Our site has an unusual landmark: the methionine at the very start of the target chain, on a loop beside a largely hydrophobic stretch of helices. The target is an antitoxin Xre/MbcA/ParS-like toxin-binding domain-containing protein from Marinobacter, possibly just one domain of it.

Here is its sequence: MYLPPEISKFNFKSKLGYVALRAFFRICKDWNTTVDEQCRLLKVGLIELERLRKLPPEPLDRDKLVRIRCFVLTYKAMVAEHGSVAKANREMRAPRRAQPFVGKTPLQLMLNGGIIGIASACKALAGEVPEIEPPVAKAS

And here is our starting minibinder, 71 residues long: MSEEEELKEELFKILFEYAGEIDFLQFLDLLFFMGEVLAAFRGGVSKEAGVKSFRDYAEYLAKENKKRKKQ

Predicted starting complex, target first:
Amino acid sequence: MYLPPEISKFNFKSKLGYVALRAFFRICKDWNTTVDEQCRLLKVGLIELERLRKLPPEPLDRDKLVRIRCFVLTYKAMVAEHGSVAKANREMRAPRRAQPFVGKTPLQLMLNGGIIGIASACKALAGEVPEIEPPVAKAS
Amino acid sequence: MSEEEELKEELFKILFEYAGEIDFLQFLDLLFFMGEVLAAFRGGVSKEAGVKSFRDYAEYLAKENKKRKKQ
Repeated sequence: MYLPPEISKFNFKSKLGYVALRAFFRICKDWNTTVDEQCRLLKVGLIELERLRKLPPEPLDRDKLVRIRCFVLTYKAMVAEHGSVAKANREMRAPRRAQPFVGKTPLQLMLNGGIIGIASACKALAGEVPEIEPPVAKAS
Repeated sequence: MSEEEELKEELFKILFEYAGEIDFLQFLDLLFFMGEVLAAFRGGVSKEAGVKSFRDYAEYLAKENKKRKKQ
């Protein structure tokens, strides 16, 4: 993943926000999400989403960082389960019988359930859920 | 600057140093591991041990990526 060297000059929270957003948009591309789906995943409107896509480094609020961490964990877990990136990404839209999906796809649960649905899908697929407080384990 | 904030800055320096040498899955692994290093620090592991662990893992991932490209 390319990170412009000039980003290293920013403070920790701005660098984290930048890196998290770059990861989010790359995951969204791999999952073949629409702009509307991306808005729902991050709980933002269209104007804000496009601003975040072009954003120079600045801190990202806690809700967005928690969501993105769930997406990162889910992405990794799906690749581990399916053995290839291409299959893992297709399976994000494949119905699953087990709880909590009950016939829904992982992406459907995330899109329709808000932070609770995102956390539920993440726990089921990755076996863990980030603490509500931190991106990348930040608490204090 | 607190010792935890110093650790965070060191970890990001390493992340940026290696980001161009690893693929996206490796980058996500390293990013997740940064959280683990911070958690271990809060659990009593020294800053120096955390920085070393993080750098060692980043170097391992970069070596794995180079091996794949040589095949």

Every structure and every effect on binding you will hear about is computed, a judgment of a modelled interface rather than a measurement.

The binder's first helix lies along target M1, L3, I7 and F12, while its second reaches across to V72, Y75 and K76. We compare each mutant with the running best, which at first is the starting design.

We begin with G43R. This glycine, in the binder's second helix, has no steady contact with the target. Predicted binding is greatly improved, and the mutant becomes the running best. The arginine makes no steady contact either, so the interface doesn't explain the gain. It may stabilize the binder's helix, since arginine suits helices better than glycine does.

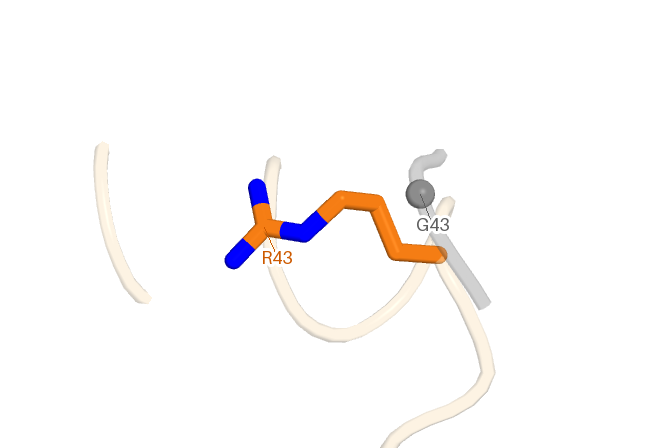
G43R, with no target residue near enough to draw; in these close-ups the old side chain is gray, the new one orange and target residues blue. These views use one predicted model apiece and draw its polar contacts as dashes; the description keeps to bonds found in a majority of the models.

Next is A19S, in the first helix. The alanine rests on target L3 and shares a backbone hydrogen bond with M1. Predicted binding is essentially unchanged, so alanine stays. Serine keeps both contacts and adds hydrogen bonds to the backbone of M1 and L3, which perhaps only repay the cost of taking its hydroxyl out of water.

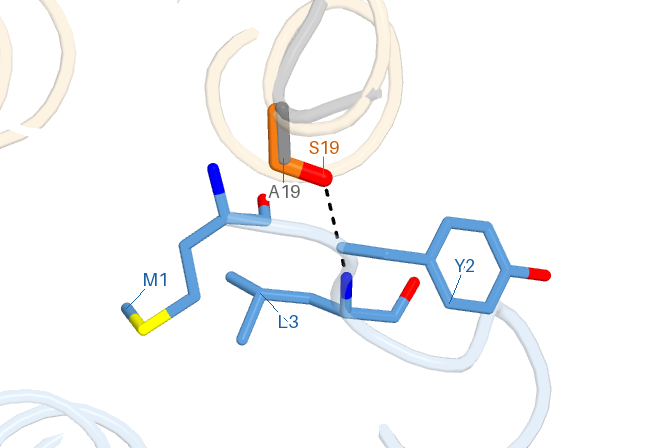
A19S with target M1, Y2 and L3.

Now take K8M+F27W. Binder K8 leans on target F12, and F27, in the second helix, sits against M1, L3 and V19. The pair reduces predicted binding and is dropped. Methionine still meets F12, and tryptophan reaches A23 as well as the old partners. Target V19 gains binder F12 and F16 but loses L31. The larger ring may disturb the packing, though we cannot separate the two replacements.

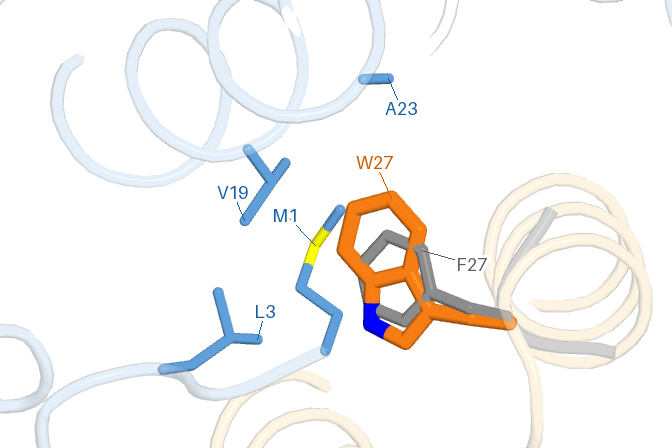
F27W with target M1, L3, V19 and A23.

I22W falls in the loop between those binder helices, where isoleucine only grazes target M1. Here predicted binding is sharply reduced. Tryptophan gets no better hold on M1, and binder A19 loses its backbone bond to that residue. The bulk plausibly distorts the turn that receives the target's chain end.

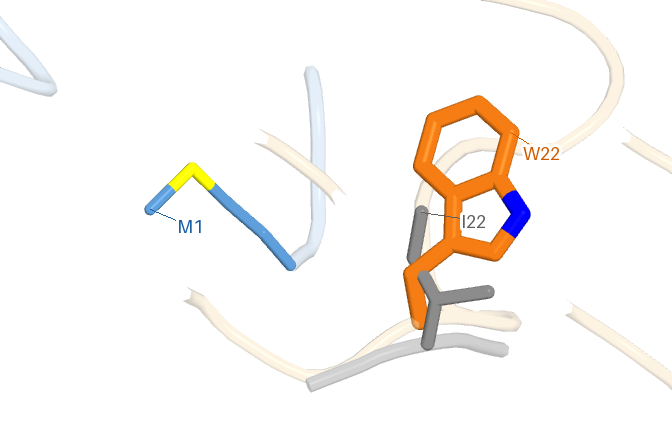
I22W with target M1.

In L15F+D29S, we replace a first-helix leucine touching target L3 and a second-helix aspartate that forms a salt bridge with K76. Predicted binding is improved, and both replacements join G43R in the running best. F15 spans L3 and V19, while S29 hardly reaches K76. Broader hydrophobic coverage may outweigh the lost salt bridge, but the credit belongs to the pair.

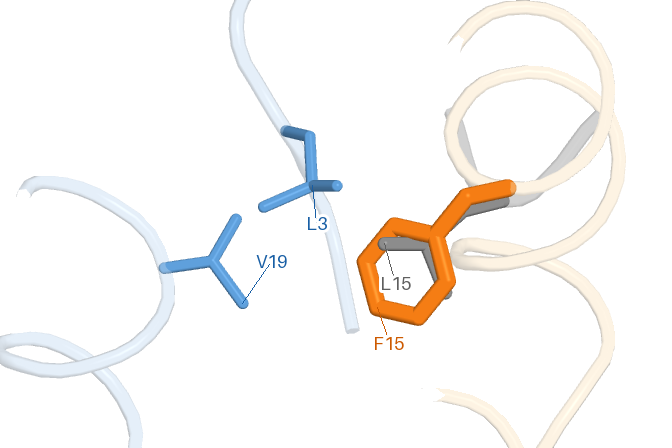
L15F with target L3 and V19.

That brings us to F24D. Near the start of the second helix, this phenylalanine nestles among target M1, A23, R26, I27 and Y75. Predicted binding is severely reduced, and the mutant has no reliable placement on the target. Even with R26 nearby, a short, charged side chain is probably a poor match for so much nonpolar surface.

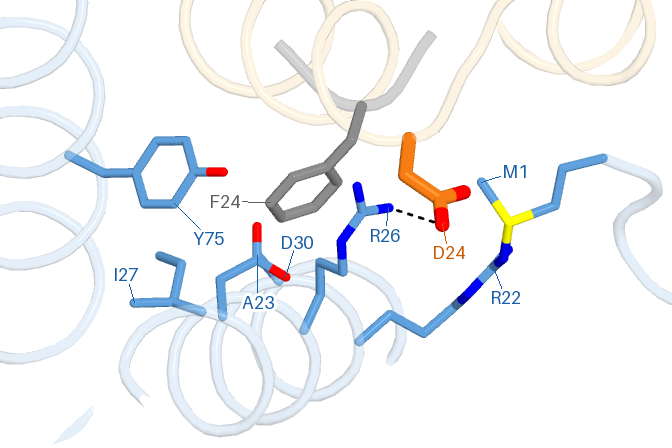
F24D with target residues including M1, A23, R26, I27 and Y75.

F12Y+G20M alters the first helix. Binder F12 contacts the target's own F12, K15 and L16, and G20 makes a backbone hydrogen bond with M1. Together they greatly reduce predicted binding, leaving the complex too uncertain to read. A buried hydroxyl could be responsible, or a long side chain where glycine leaves room.

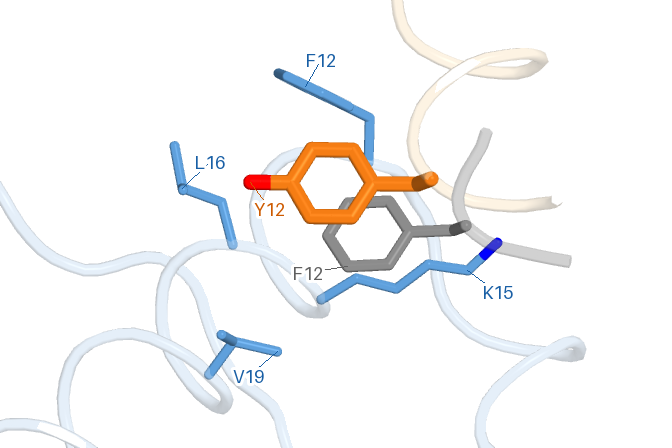
F12Y with target F12, K15, L16 and V19.

With F24V, we return to the ring lying between target M1 and Y75. The result is a large reduction in predicted binding, with no dependable arrangement of the two chains. Valine is nonpolar but likely too short to span this pocket.

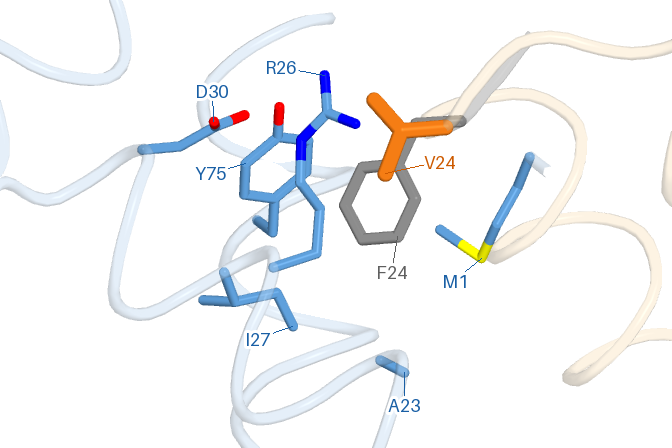
F24V with target residues including M1, A23, I27 and Y75.

What about F27H, at the ring that bridges target M1, L3 and V19? Predicted binding is strongly reduced. Histidine retains only M1, and a backbone bond from binder I22 to M1 disappears. A smaller, more polar ring seems unable to hold this hydrophobic cluster together.

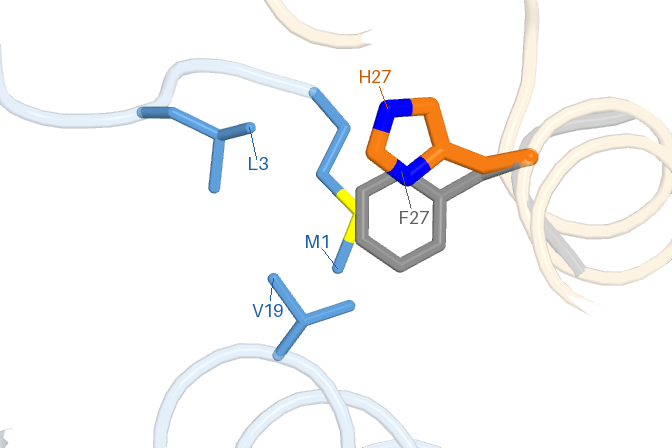
F27H with target M1, L3 and V19.

F24Q puts glutamine in place of the ring that meets target A23, I27 and Y75. This heavily reduces predicted binding, and no trustworthy complex emerges. Glutamine has length, but its flexible chain and polar tip presumably cannot stand in for a flat, nonpolar face.

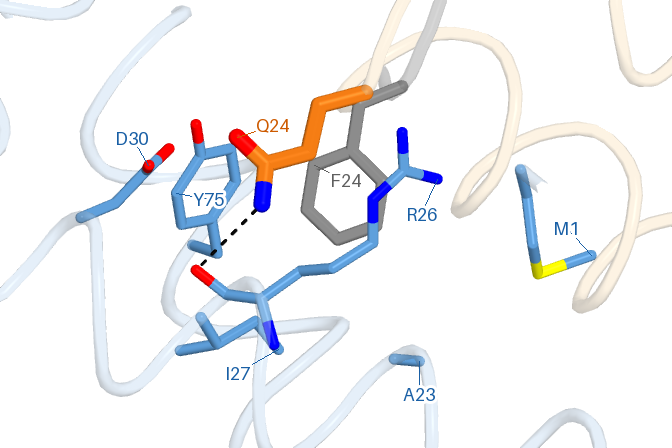
F24Q with target residues including A23, R26, I27 and Y75.

Then comes A19V, at the alanine that touches target L3 and bonds to the backbone of M1. Predicted binding stays about level, and we keep alanine. Valine still touches L3, but the backbone bonds to M1 from positions 19 and 22 are gone, as is binder F27's contact with L3. These losses don't show in the outcome, suggesting some give here.

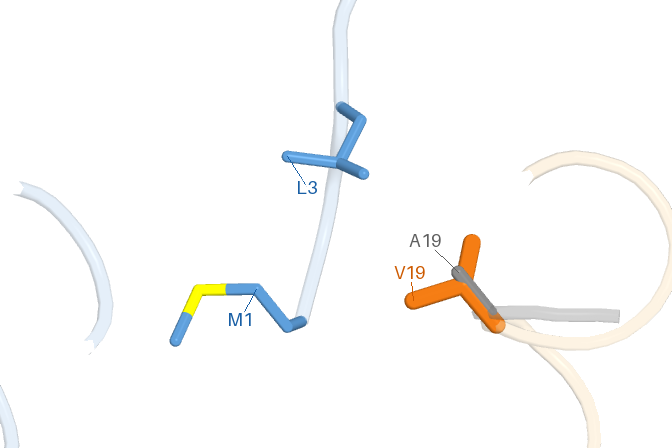
A19V with target M1 and L3.

F16W+F24I replaces a ring on each helix. Binder F16 covers target L3, I7, S8 and K15, while F24 fills the pocket by Y75. Predicted binding is drastically reduced, and the binder's position becomes uncertain. Given the earlier mutants, losing F24 could be enough, so we learn little about tryptophan at 16.

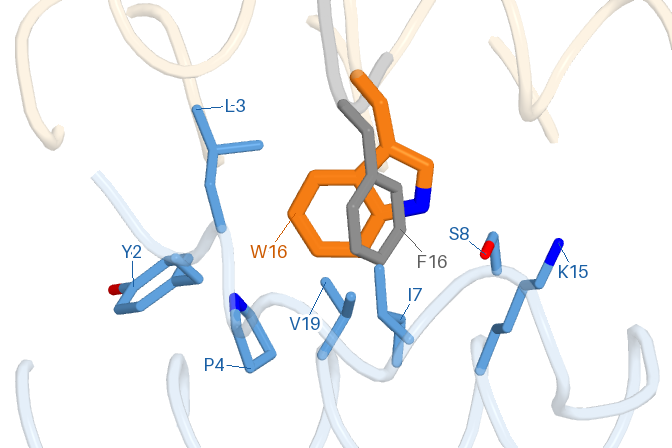
F16W with target residues including L3, I7, S8 and K15.

Consider A19M+F27I. Both original residues contact target M1 and L3, and F27 also reaches V19. We get much reduced predicted binding. M19 lies against M1 and L3, but I27 only skims M1. Binder F15 loses L3, F16 trades S8 for V19, and I22 loses its backbone bond to M1, while S29 gains a hydrogen bond to K76. The cluster appears to rearrange, and either replacement could contribute.

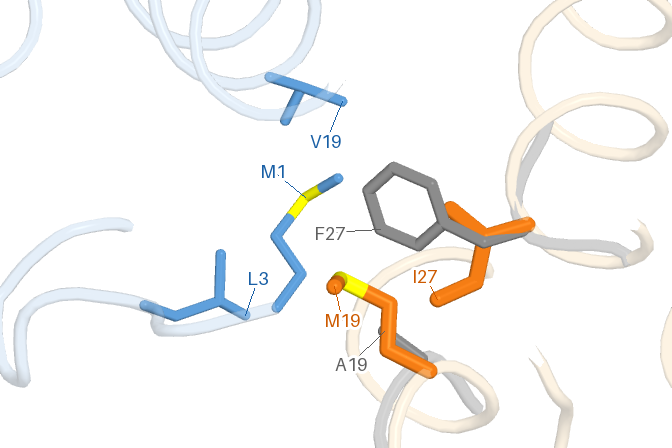
A19M+F27I with target M1, L3 and V19.

F15S changes the binder ring that now spans target L3 and V19. Predicted binding is markedly reduced, with no convincing fit between the chains. Both leucine and phenylalanine cover L3 from here, so small, polar serine probably leaves a gap.

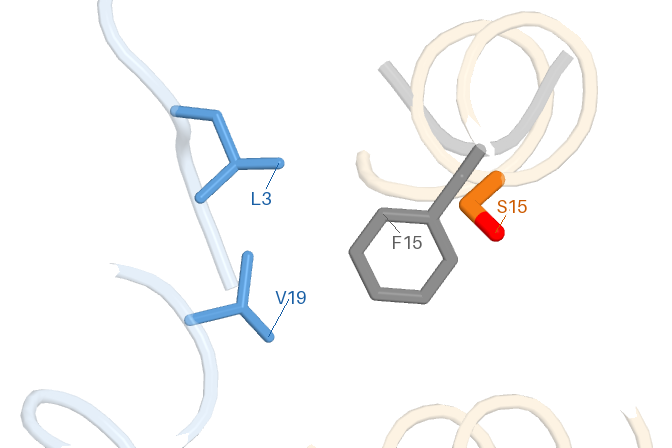
F15S with target L3 and V19.

F24Y adds a hydroxyl to the ring enclosed by target M1, A23, R26, I27 and Y75. Even this greatly reduces predicted binding, and we have no credible contacts to inspect. The pocket may lack either room or a hydrogen-bonding partner for the hydroxyl, so being aromatic is apparently not enough.

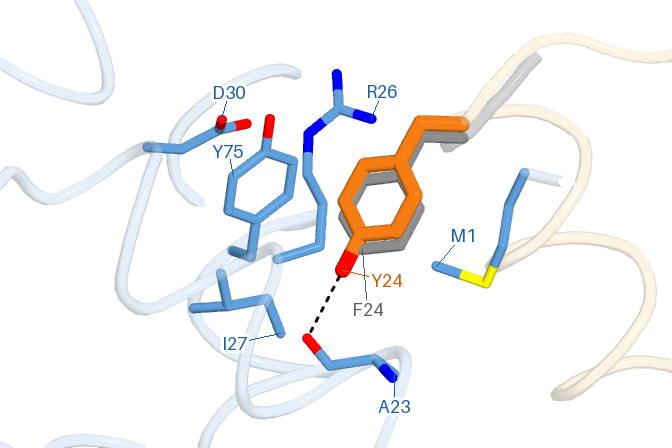
F24Y with target residues including A23, R26, I27, D30 and Y75.

Now we try F27I alone, replacing the ring against target M1, L3 and V19. It brings a steep reduction in predicted binding. Isoleucine keeps only M1. Binder F15, F16 and S29 shift as they do in the double mutant, and A19 loses its backbone bond to M1. So this replacement does harm without A19M, likely because isoleucine lacks the ring's reach.

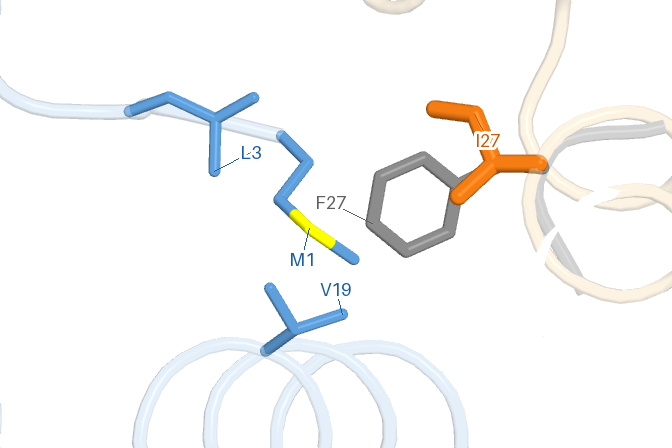
F27I with target M1, L3 and V19.

Farther along the second helix is F32V, where phenylalanine lies against target R69 and L73. Predicted binding is improved, and V32 enters the running best. Valine keeps L73 and lets go of R69. The contacts offer no clear explanation, though a compact side chain may fit this edge more easily.

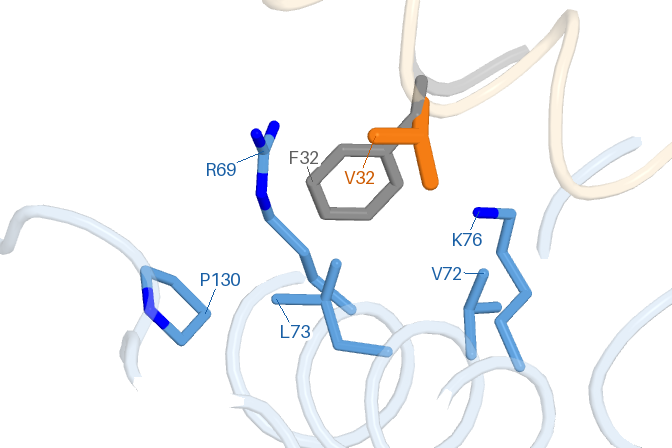
F32V with target residues including R69 and L73.

A19S+L25V revisits the alanine beside target M1 and L3, and shortens a second-helix leucine touching Y75, K76 and V79. Predicted binding is practically unchanged, so neither is carried forward. S19 keeps alanine's contacts, and V25 holds only V79. Binder F24 and L28 may already cover Y75 well enough.

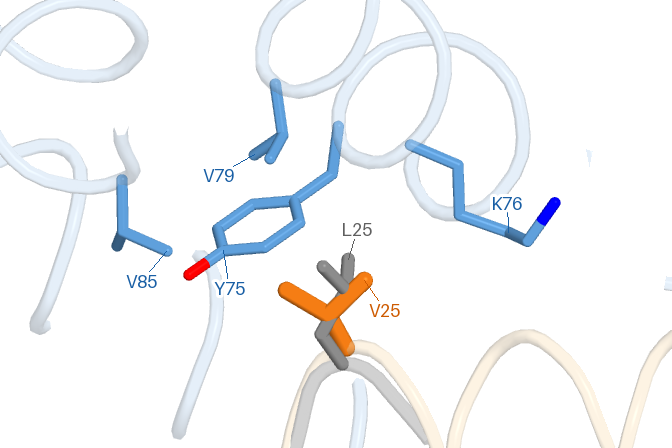
L25V with target Y75, K76, V79 and V85.

Our best design overall is therefore L15F+D29S+F32V+G43R, with a confidently modelled interface and predicted binding greatly improved over the start.

Here is its sequence: MSEEEELKEELFKIFFEYAGEIDFLQFLSLLVFMGEVLAAFRRGVSKEAGVKSFRDYAEYLAKENKKRKKQ

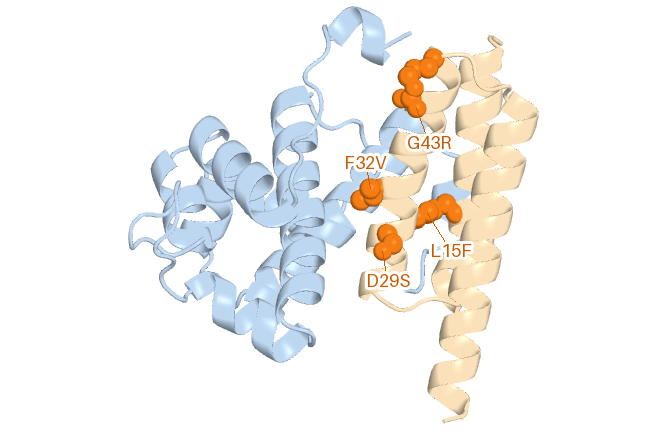
The final complex, with the target pale blue, the binder pale orange and side chains that differ from the start as orange spheres.

So what does this target want? The predictions favor a hydrophobic face built around two binder phenylalanines: F24 in the pocket by target A23, I27 and Y75, and F27 across M1, L3 and V19. Every mutant altering either fares worse, though some also carry another replacement. Position 15 favors a large nonpolar side chain over serine. Binder F12, F16, L28 and L31 complete the face, although none is tested alone.

At the target's chain end, the modelled backbone bonds to M1 come from binder A19, G20 and I22. Position 19 tolerates serine or valine, but avoid tryptophan at 22. Toward the edge, the predictions favor compact valine at 32 and can do without the salt bridge to K76, at least alongside F15. Away from the interface, they favor arginine over glycine at 43. Above all, avoid polar or undersized replacements for the central rings.